# Reading an antibody interface on an anti-sigma F factor antagonist

A methionine at the very tip of the chain is the most distinctive residue of this site, which runs along the opening strand and onto neighbouring loops and a helix. The target is the anti-sigma F factor antagonist from Oscillospiraceae, and the binder is an antibody Fv. All structures and changes in binding here are computed, with no measurement to confirm them.

Target: MEISVLIKNKTLIVSLTGELDHHSAKEVKDMVEEVIKNRGVKNLIFDFSKLSFMDSSGIGVVIGRYKLITAMGGNVAIVSCSRNIDRLLKMSGITKLIATYDSLKGALKTIQEEIS

Starting design: VH: QVQLQQSDAELVKPGASVKISCKASGYTFEYFAMHWAKQKPEQGLEWIGYIWPIVGRTKYNEKFKGKATLTADKSSSTAYMQLNSLTSEDSAVYFCKRADGDHWGQGTTLTVSS VL: DIQMTQSPASLSVSVGETVTITCRASENIFNALAWYQQKQGKSPQLLVYAASKLADGVPSRFSGSGSGTQYSLKINSLQSEDFGSYYCQHTYGESYTFGGGTRLEIK

Modelled complex:
């Protein structure tokens, strides 16, 4: 699992390549929390467009960050273009809480319009 | 344009230490992990580890724990790898690579000779 | 640690041929696999990530496939610039192991 970020207008974009499962979940959780604490982040986008695998540990990371960001008055979005990841997100109930997008550009436009 | 510029080739004696640098430009340095790899002639590539500068988090290949130490200086956008207790087995080309794989440094040749 | 077995170690082929290179992992790596190309004296370049996704700017004659423990890189209609060495790498778990490499030579 590899991770990168981009911060744009108080929106943290977390990009994951590889797996978000019981091996990587704690690292992703700890990293995202540390960036939020240190960088004045209000909104969060999970970019899953490069994700190869996710399990229930990954669902927990998403839900936990959703609760954190919404408690701060922010919004969360997910970028996904994999059928398997989309099905997992739907089966877990995440899609009832968090909007999903086909592209980062679309997710950013929606999140930034909701801010203004 | 993203660039990773590594420090020059090193010729060192056994038992010494060396610190190889990788200066990044064209992107926000701290947002991406910096990976390091070793390539001996005709022996392929070995992953050493990474440092993620935004939080200072590291991960190491077990083979290189105690041999390599990864650090980063956010103010100069530079990643460093220190190699300790050098032997002839450490003679190789060392690469830095940004996470998401498209950007590698040019390589730094290390020669350890008695 | 997860072992990566890459084959063949070398391959001699002509321009226009189709080439398949394989990597086998000792256990499931859940598609956390990348393919790199390295030309003589140069740094490696990313071709494929997440087993099957092409990196930006990589020609469509390259494709990655596989799942579980078995993965492949396919090069359709080989071009003269495709000669060099190829490496797989998994990025699952504690160690990010490279395959042993495949040297692709002109016949």
């Amino acid at each position: 699992m590899e991770i990168s970020v981009l911060i744009k207008n108080k929106t943290l974009i977390v990009s994951l390549t590889g797996e978000l499962d019981h091996h990587s979940a704690k690292e992703v959780k700890d990293m995202v929390e540390e960036v939020i604490k240190n960088r004045g982040v209000k909104n969060l986008i999970f970019d899953f467009s490069k994700l190869s695998f996710m399990d229930s540990s990954g669902i927990g990371v998403v839900i936990g960050r959703y609760k954190l960001i919404t408690a701060m008055g922010g919004n969360v979005a997910i970028v996904s273009c994999s059928r398997n990841i989309d099905r997992l997100l739907k089966m877990s109930g995440i899609t009832k809480l968090i909007a999903t997008y086909d592209s980062l550009k679309g997710a950013l436009k929606t999140i930034q319009e909701e801010i203004s | 344009q993203v660039q990773l510029q590594q420090s020059d080739a090193e010729l060192v004696k056994p038992g010494a230490s060396v610190k190889i640098s990788c200066k990044a430009s064209g992107y926000t340095f701290e947002y991406f992990a910096m990976h390091w790899a070793k390539q001996k002639p005709e022996q392929g590539l070995e992953w050493i580890g990474y440092i993620w500068p935004i939080v200072g988090r590291t991960k190491y290949n077990e083979k290189f724990k105690g041999k390599a130490t990864l650090t980063a200086d956010k103010s100069s956008s530079t990643a460093y790898m220190q190699l300790n207790s050098l032997t002839s087995e450490d003679s190789a080309v060392y690469f830095c690579k940004r996470a998401d794989g498209d950007h590698w440094g040019q390589g730094t040749t290390l020669t350890v000779s008695s | 640690d997860i072992q990566m077995t890459q084959s063949p170690a070398s391959l001699s082929v002509s321009v226009g041929e189709t080439v398949t290179i394989t990597c086998r992992a000792s256990e499931n790596i859940f598609n956390a696999l990348a393919w790199y190309q390295q030309k003589q004296g140069k740094s490696p370049q990313l071709l494929v990530y997440a087993a099957s996704k092409l990196a930006d700017g990589v020609p469509s004659r390259f494709s990655g496939s596989g799942s579980g423990t078995q993965y492949s890189l396919k090069i359709n209609s080989l071009q003269s610039e495709d000669f060099g060495s190829y490496y797989c790498q998994h990025t699952y778990g504690e160690s990010y192991t490279f395959g042993g490499g495949t040297r692709l030579e002109i016949k």

H: and L: mark the binder's heavy and light chains, each numbered sequentially, while target residues have no prefix. Each round tests one replacement against the incumbent, the best design so far.

## Round 1: L:Y92W

How does L:Y92W alter recognition of the target?

Prediction: Recognition worsens sharply.

In CDR-L3, L:Tyr92 rests against Glu19 and His23 and hydrogen-bonds to Asp21 and His23. Tryptophan yields no reliable model of the complex, perhaps because it is bulkier and lacks the hydroxyl.

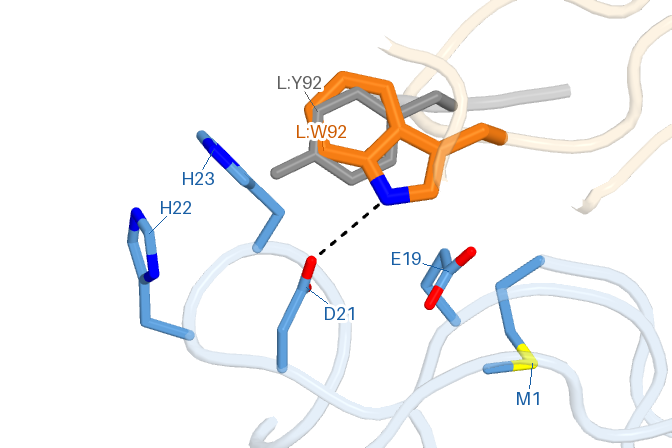
L:Y92W beside Glu19, Asp21 and His23, with the old side chain gray, the new one orange and target residues blue. Throughout, dashed lines are the polar contacts of just the one model drawn; the description keeps to bonds found in a majority of the models.

## Round 2: H:D100S

Is H:D100S affinity-enhancing, affinity-reducing or affinity-neutral?

Prediction: Roughly affinity-neutral.

H:Asp100 in CDR-H3 hydrogen-bonds to Ser4 and Thr17 and forms a salt bridge with Lys50, but sits near the like-charged Glu2. Serine keeps only a backbone hydrogen bond to Glu2. Relief from repulsion may offset the lost bonds, and the incumbent stays.

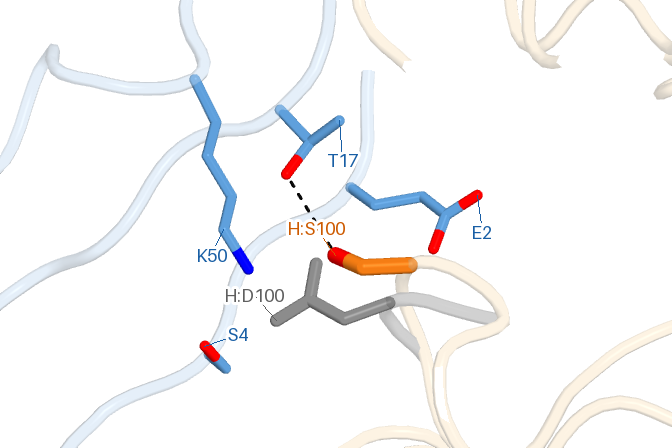
H:D100S with Glu2, Ser4, Thr17 and Lys50.

## Round 3: H:W52F

Does H:W52F make a better binder than the incumbent?

Prediction: Yes, a far better one.

Both rings at this CDR-H2 position touch Ile3, Ser4, Val5 and Met31, so the smaller one may simply fit this largely nonpolar patch more comfortably. Nearby, H:Val55 reaches Val35 and H:Arg57 pairs with Asp30, while some other contacts lapse, including the H:Asp100 bond to Ser4. H:W52F is carried forward.

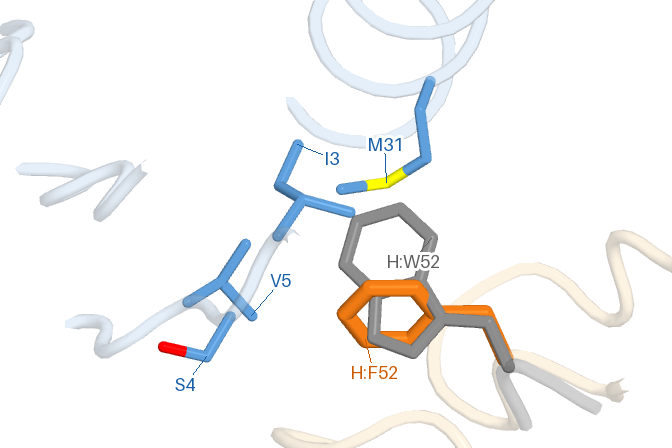
H:W52F with Ile3, Ser4, Val5 and Met31.

## Round 4: H:E30W

Would you expect H:E30W to loosen the binder's hold?

Prediction: Yes, it loosens greatly.

H:Glu30 in CDR-H1 forms a salt bridge with Arg39. Tryptophan cannot supply that negative charge, a likely reason the variant finds no convincing placement.

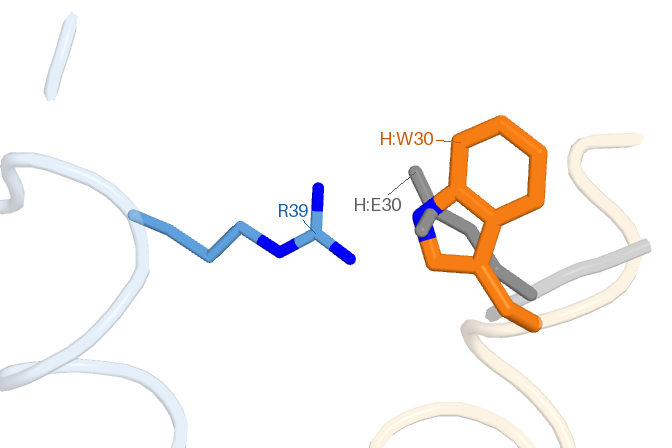
H:E30W beside Arg39.

## Round 5: H:I54K

Is the effect of H:I54K on affinity positive, negative or null?

Prediction: Strongly negative.

H:Ile54 in CDR-H2 leans on Val35. With lysine, the binding arrangement becomes uncertain. A positive charge probably suits neither the nonpolar valine nor the nearby Arg39.

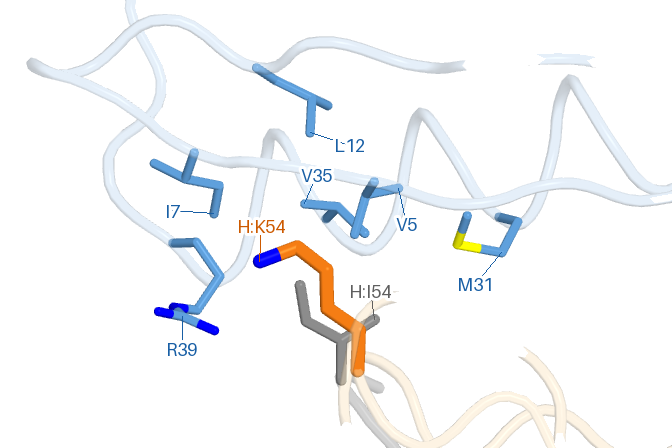
H:I54K laid onto the earlier design's pose, with Met31, Val35 and Arg39.

## Round 6: H:E30F

How would binding shift with H:E30F?

Prediction: It would likely weaken a great deal.

Like tryptophan, phenylalanine removes the acid that pairs with Arg39 and leaves no dependable complex. An aromatic ring appears to be a poor substitute for this salt bridge.

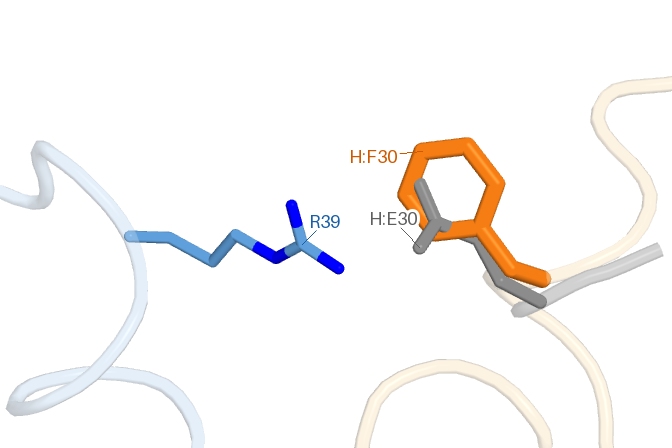
H:E30F beside Arg39.

## Round 7: L:G93N

What does L:G93N do to recognition?

Prediction: Recognition becomes much worse.

L:Gly93 in CDR-L3 makes a backbone hydrogen bond to Glu19. The asparagine variant cannot be placed with confidence. The loop may need glycine's small size or its freedom to bend.

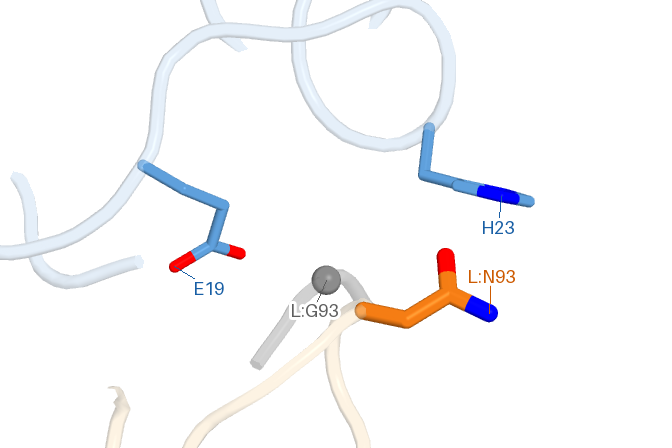
L:G93N with Glu19 and His23.

## Round 8: H:Y31H

Does H:Y31H enhance affinity, reduce it or leave it alone?

Prediction: Affinity-reducing.

H:Tyr31 in CDR-H1 bonds backbone to backbone with Val5 and lies against Val5 and Leu6. Histidine keeps these contacts, though its smaller, more polar ring may cover them less well. Elsewhere, H:Arg57 loses Asp30 and L:Glu94 approaches the like-charged Glu27.

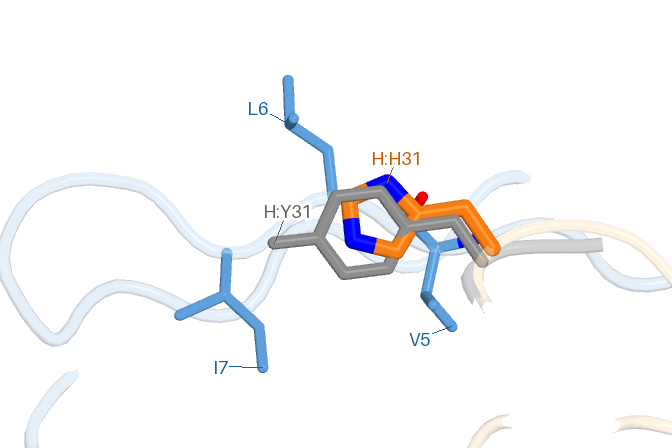
H:Y31H with Val5, Leu6 and Ile7.

## Round 9: H:D100N

Is the H:D100N version a better binder?

Prediction: Yes, it is better.

In the incumbent, H:Asp100 offers only its salt bridge with Lys50. Asparagine gives that up, settles against Glu2, Ile3 and Ser4, and hydrogen-bonds to Ser4, Thr17 and the Ser15 backbone, with a backbone bond to Glu2. H:Ala33 also gains a backbone bond with Ile3, and H:Lys97 a salt bridge with Glu2.

The neutral amide plausibly avoids repelling Glu2 while reaching partners that serine cannot. H:D100N joins the incumbent.

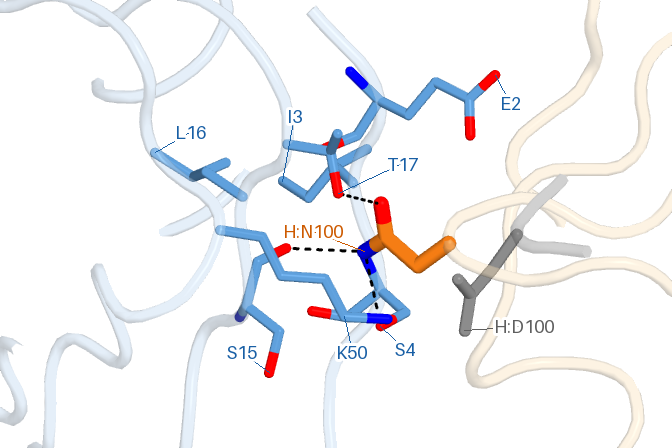
H:D100N with Glu2, Ser4, Ser15, Thr17 and Lys50.

## Round 10: H:V55P

Should H:V55P loosen the hold on the target?

Prediction: Yes, severely.

H:Val55 in CDR-H2 touches Met31 and Glu34 on the helix. Proline gives no trustworthy bound structure, possibly because its rigid backbone distorts the loop.

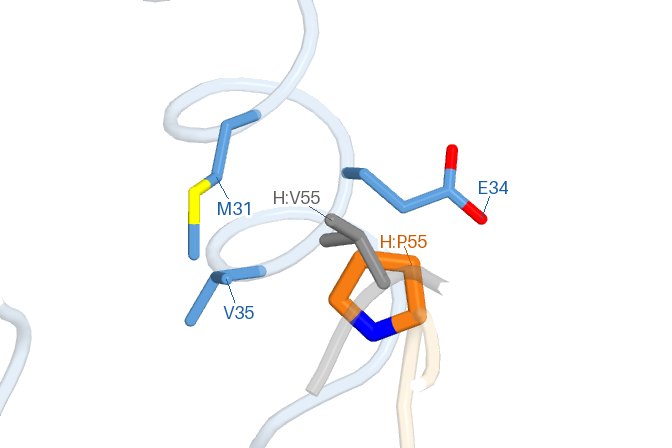
H:V55P with Met31, Glu34 and Val35.

## Round 11: L:Y92K

Is the effect of L:Y92K positive, negative or null?

Prediction: Negative.

L:Tyr92 now contacts Glu19, Asp21 and His23 and hydrogen-bonds to Asp21. Lysine touches only Glu19 and forms no salt bridge, despite the nearby acids. Charge alone seems unable to replace the ring and hydroxyl.

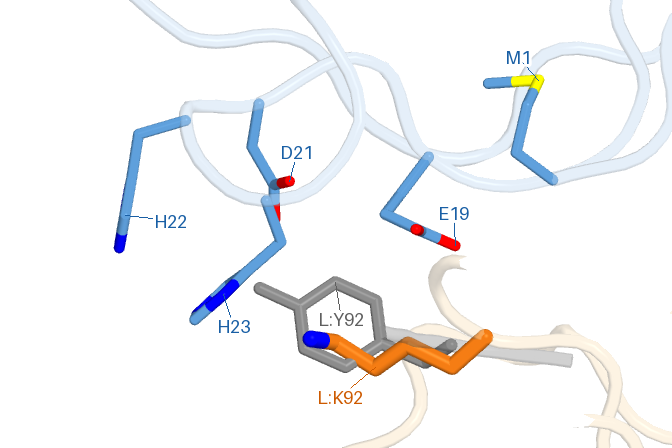
L:Y92K with Glu19, Asp21 and His23.

## Round 12: H:F32H

Which way would H:F32H move binding?

Prediction: It would probably weaken sharply.

H:Phe32 in CDR-H1 presses on Ser4, which histidine only grazes. The H:Ala33 bond with Ile3 and the H:Lys97 salt bridge with Glu2 also disappear, suggesting that phenylalanine helps seat its neighbours along the strand.

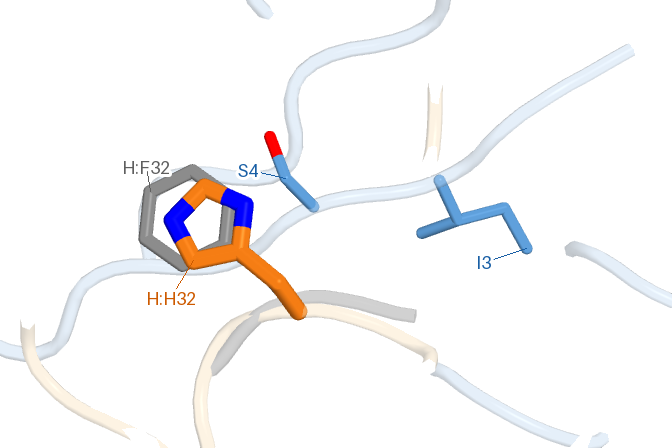
H:F32H with Ile3 and Ser4.

## Round 13: H:R57S

How does H:R57S change recognition?

Prediction: Recognition is about the same.

H:Arg57 in CDR-H2 contacts Met31 and pairs with Glu34, whereas serine merely brushes Glu27. The arginine's partners shift between models, so its salt bridge may contribute little. The incumbent stays.

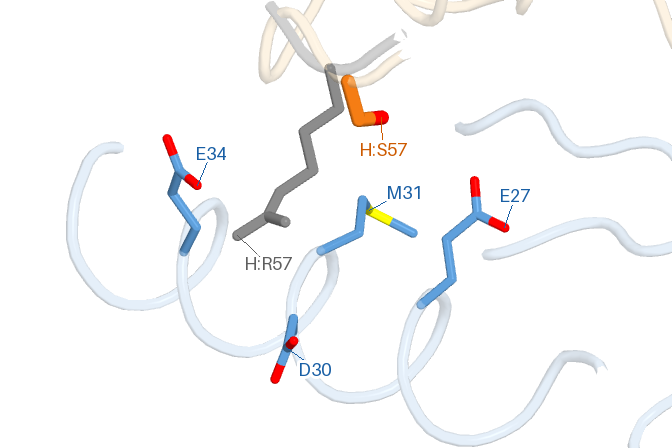
H:R57S with Glu27, Asp30, Met31 and Glu34.

## Round 14: L:Y92W

On the current incumbent, is L:Y92W enhancing, reducing or neutral?

Prediction: Strongly affinity-reducing.

This time tryptophan can be placed, and it touches Glu19, Asp21 and His23 as tyrosine does. However, the hydrogen bond to Asp21 goes, as does the backbone bond from L:Phe30 to Ser52. Lysine also loses the Asp21 bond, which points to a role for the hydroxyl.

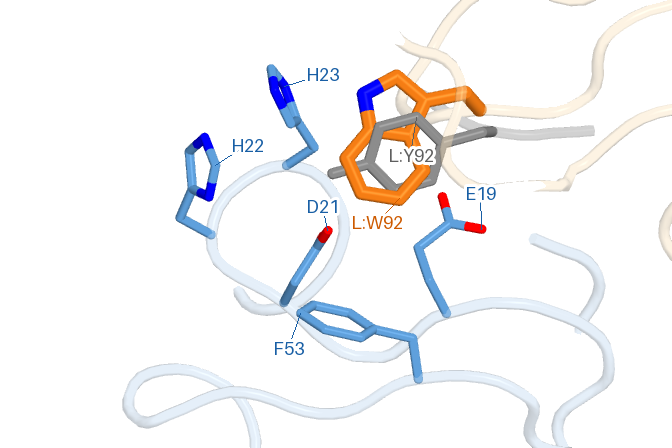
L:Y92W with Glu19, Asp21, His23 and Phe53.

## Round 15: L:F30M

Does L:F30M give a better binder?

Prediction: No, the two are on par.

L:Phe30 in CDR-L1 lies against Phe53 and makes a backbone hydrogen bond to Ser52. Methionine loses the bond but keeps the Phe53 contact, so another nonpolar side chain may suffice. The incumbent keeps phenylalanine.

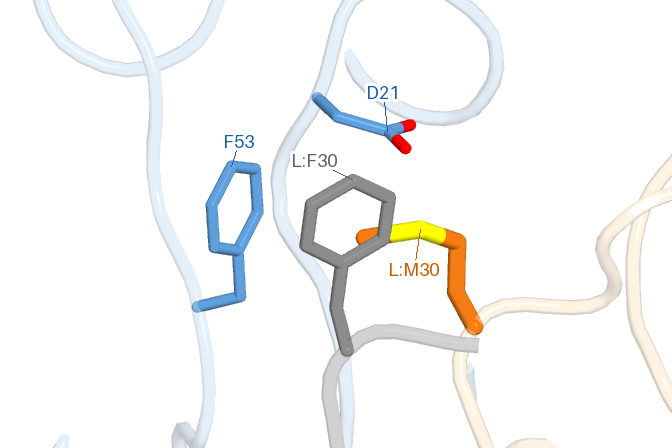
L:F30M with Asp21 and Phe53.

## Round 16: L:T91L

Would you expect L:T91L to loosen the hold?

Prediction: No, it tightens it.

L:Thr91 in CDR-L3 bonds backbone to backbone with Met1. Leucine preserves this and adds packing against Glu2. H:His35 also meets Glu2, L:Ala32 meets Gly18, and L:Asn31 gains a backbone bond to Ser52, although L:Gly93 loses its bond to Glu19. The larger side chain probably fills spare room, and L:T91L is carried forward.

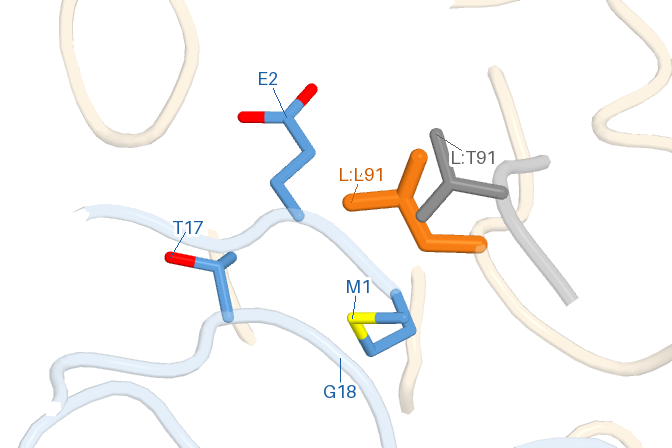
L:T91L with Met1, Glu2, Thr17 and Gly18.

## Round 17: H:Y50A

Is the effect of H:Y50A on affinity positive, negative or null?

Prediction: Strongly negative.

H:Tyr50 in CDR-H2 both rests on Glu27 and hydrogen-bonds to it. Alanine makes no lasting contact with the target, presumably because it is too short to reach.

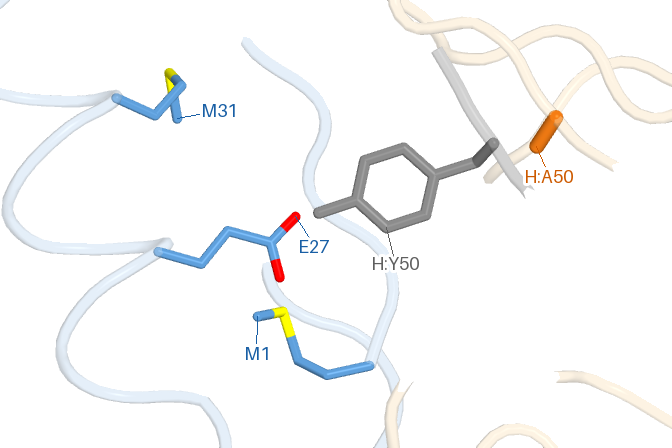
H:Y50A with Met1, Glu27 and Met31.

## Round 18: H:Y31L

How would binding shift with H:Y31L?

Prediction: It would likely weaken.

H:Tyr31 now spans Val5, Leu6 and Ile7. Leucine keeps the backbone bond and packing at Val5 but loses Leu6 and Ile7. Together with histidine, this suggests that the strand prefers tyrosine's broad ring.

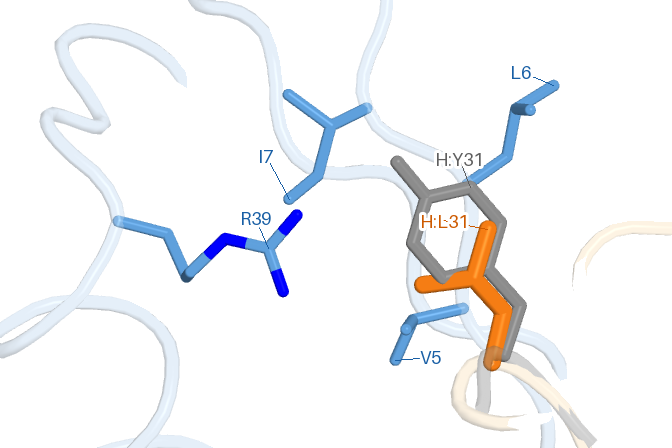
H:Y31L with Val5, Leu6 and Ile7.

## The best design

The best design combines H:W52F, H:D100N and L:T91L. It has a confidently modelled interface and is predicted to bind far better than the starting design.

Final design: VH: QVQLQQSDAELVKPGASVKISCKASGYTFEYFAMHWAKQKPEQGLEWIGYIFPIVGRTKYNEKFKGKATLTADKSSSTAYMQLNSLTSEDSAVYFCKRANGDHWGQGTTLTVSS VL: DIQMTQSPASLSVSVGETVTITCRASENIFNALAWYQQKQGKSPQLLVYAASKLADGVPSRFSGSGSGTQYSLKINSLQSEDFGSYYCQHLYGESYTFGGGTRLEIK

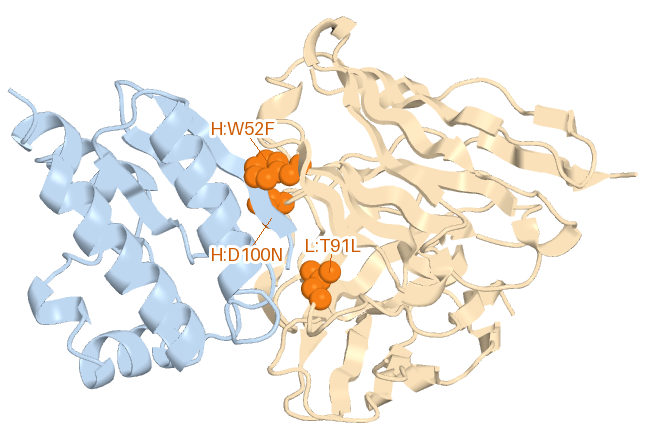
The whole final complex, with the target pale blue, the binder pale orange and side chains that differ from the start as orange spheres.

## What this target wants

The predictions favor close coverage of the target's opening residues, with backbone bonds from L:Leu91 to Met1, H:Ala33 to Ile3 and H:Tyr31 to Val5. Around these, they prefer aromatic rings at H:Tyr31, H:Phe32 and H:Phe52, a neutral amide at H:Asn100, and leucine's nonpolar bulk beside Glu2.

Beyond the strand, they favor tyrosines that hydrogen-bond to acids, H:Tyr50 to Glu27 and L:Tyr92 to Asp21. They also favor the negative charge of H:Glu30 facing Arg39, nonpolar H:Ile54 and H:Val55 on the helix, and a small, flexible L:Gly93. H:Arg57 and L:Phe30 look more tolerant, each accepting the one replacement tried.

The predictions argue against tryptophan in place of H:Phe52 or L:Tyr92, aromatics in place of H:Glu30, lysine in place of H:Ile54 or L:Tyr92, and proline in place of H:Val55. They also discourage trading H:Tyr31, H:Phe32 or H:Tyr50 for smaller side chains.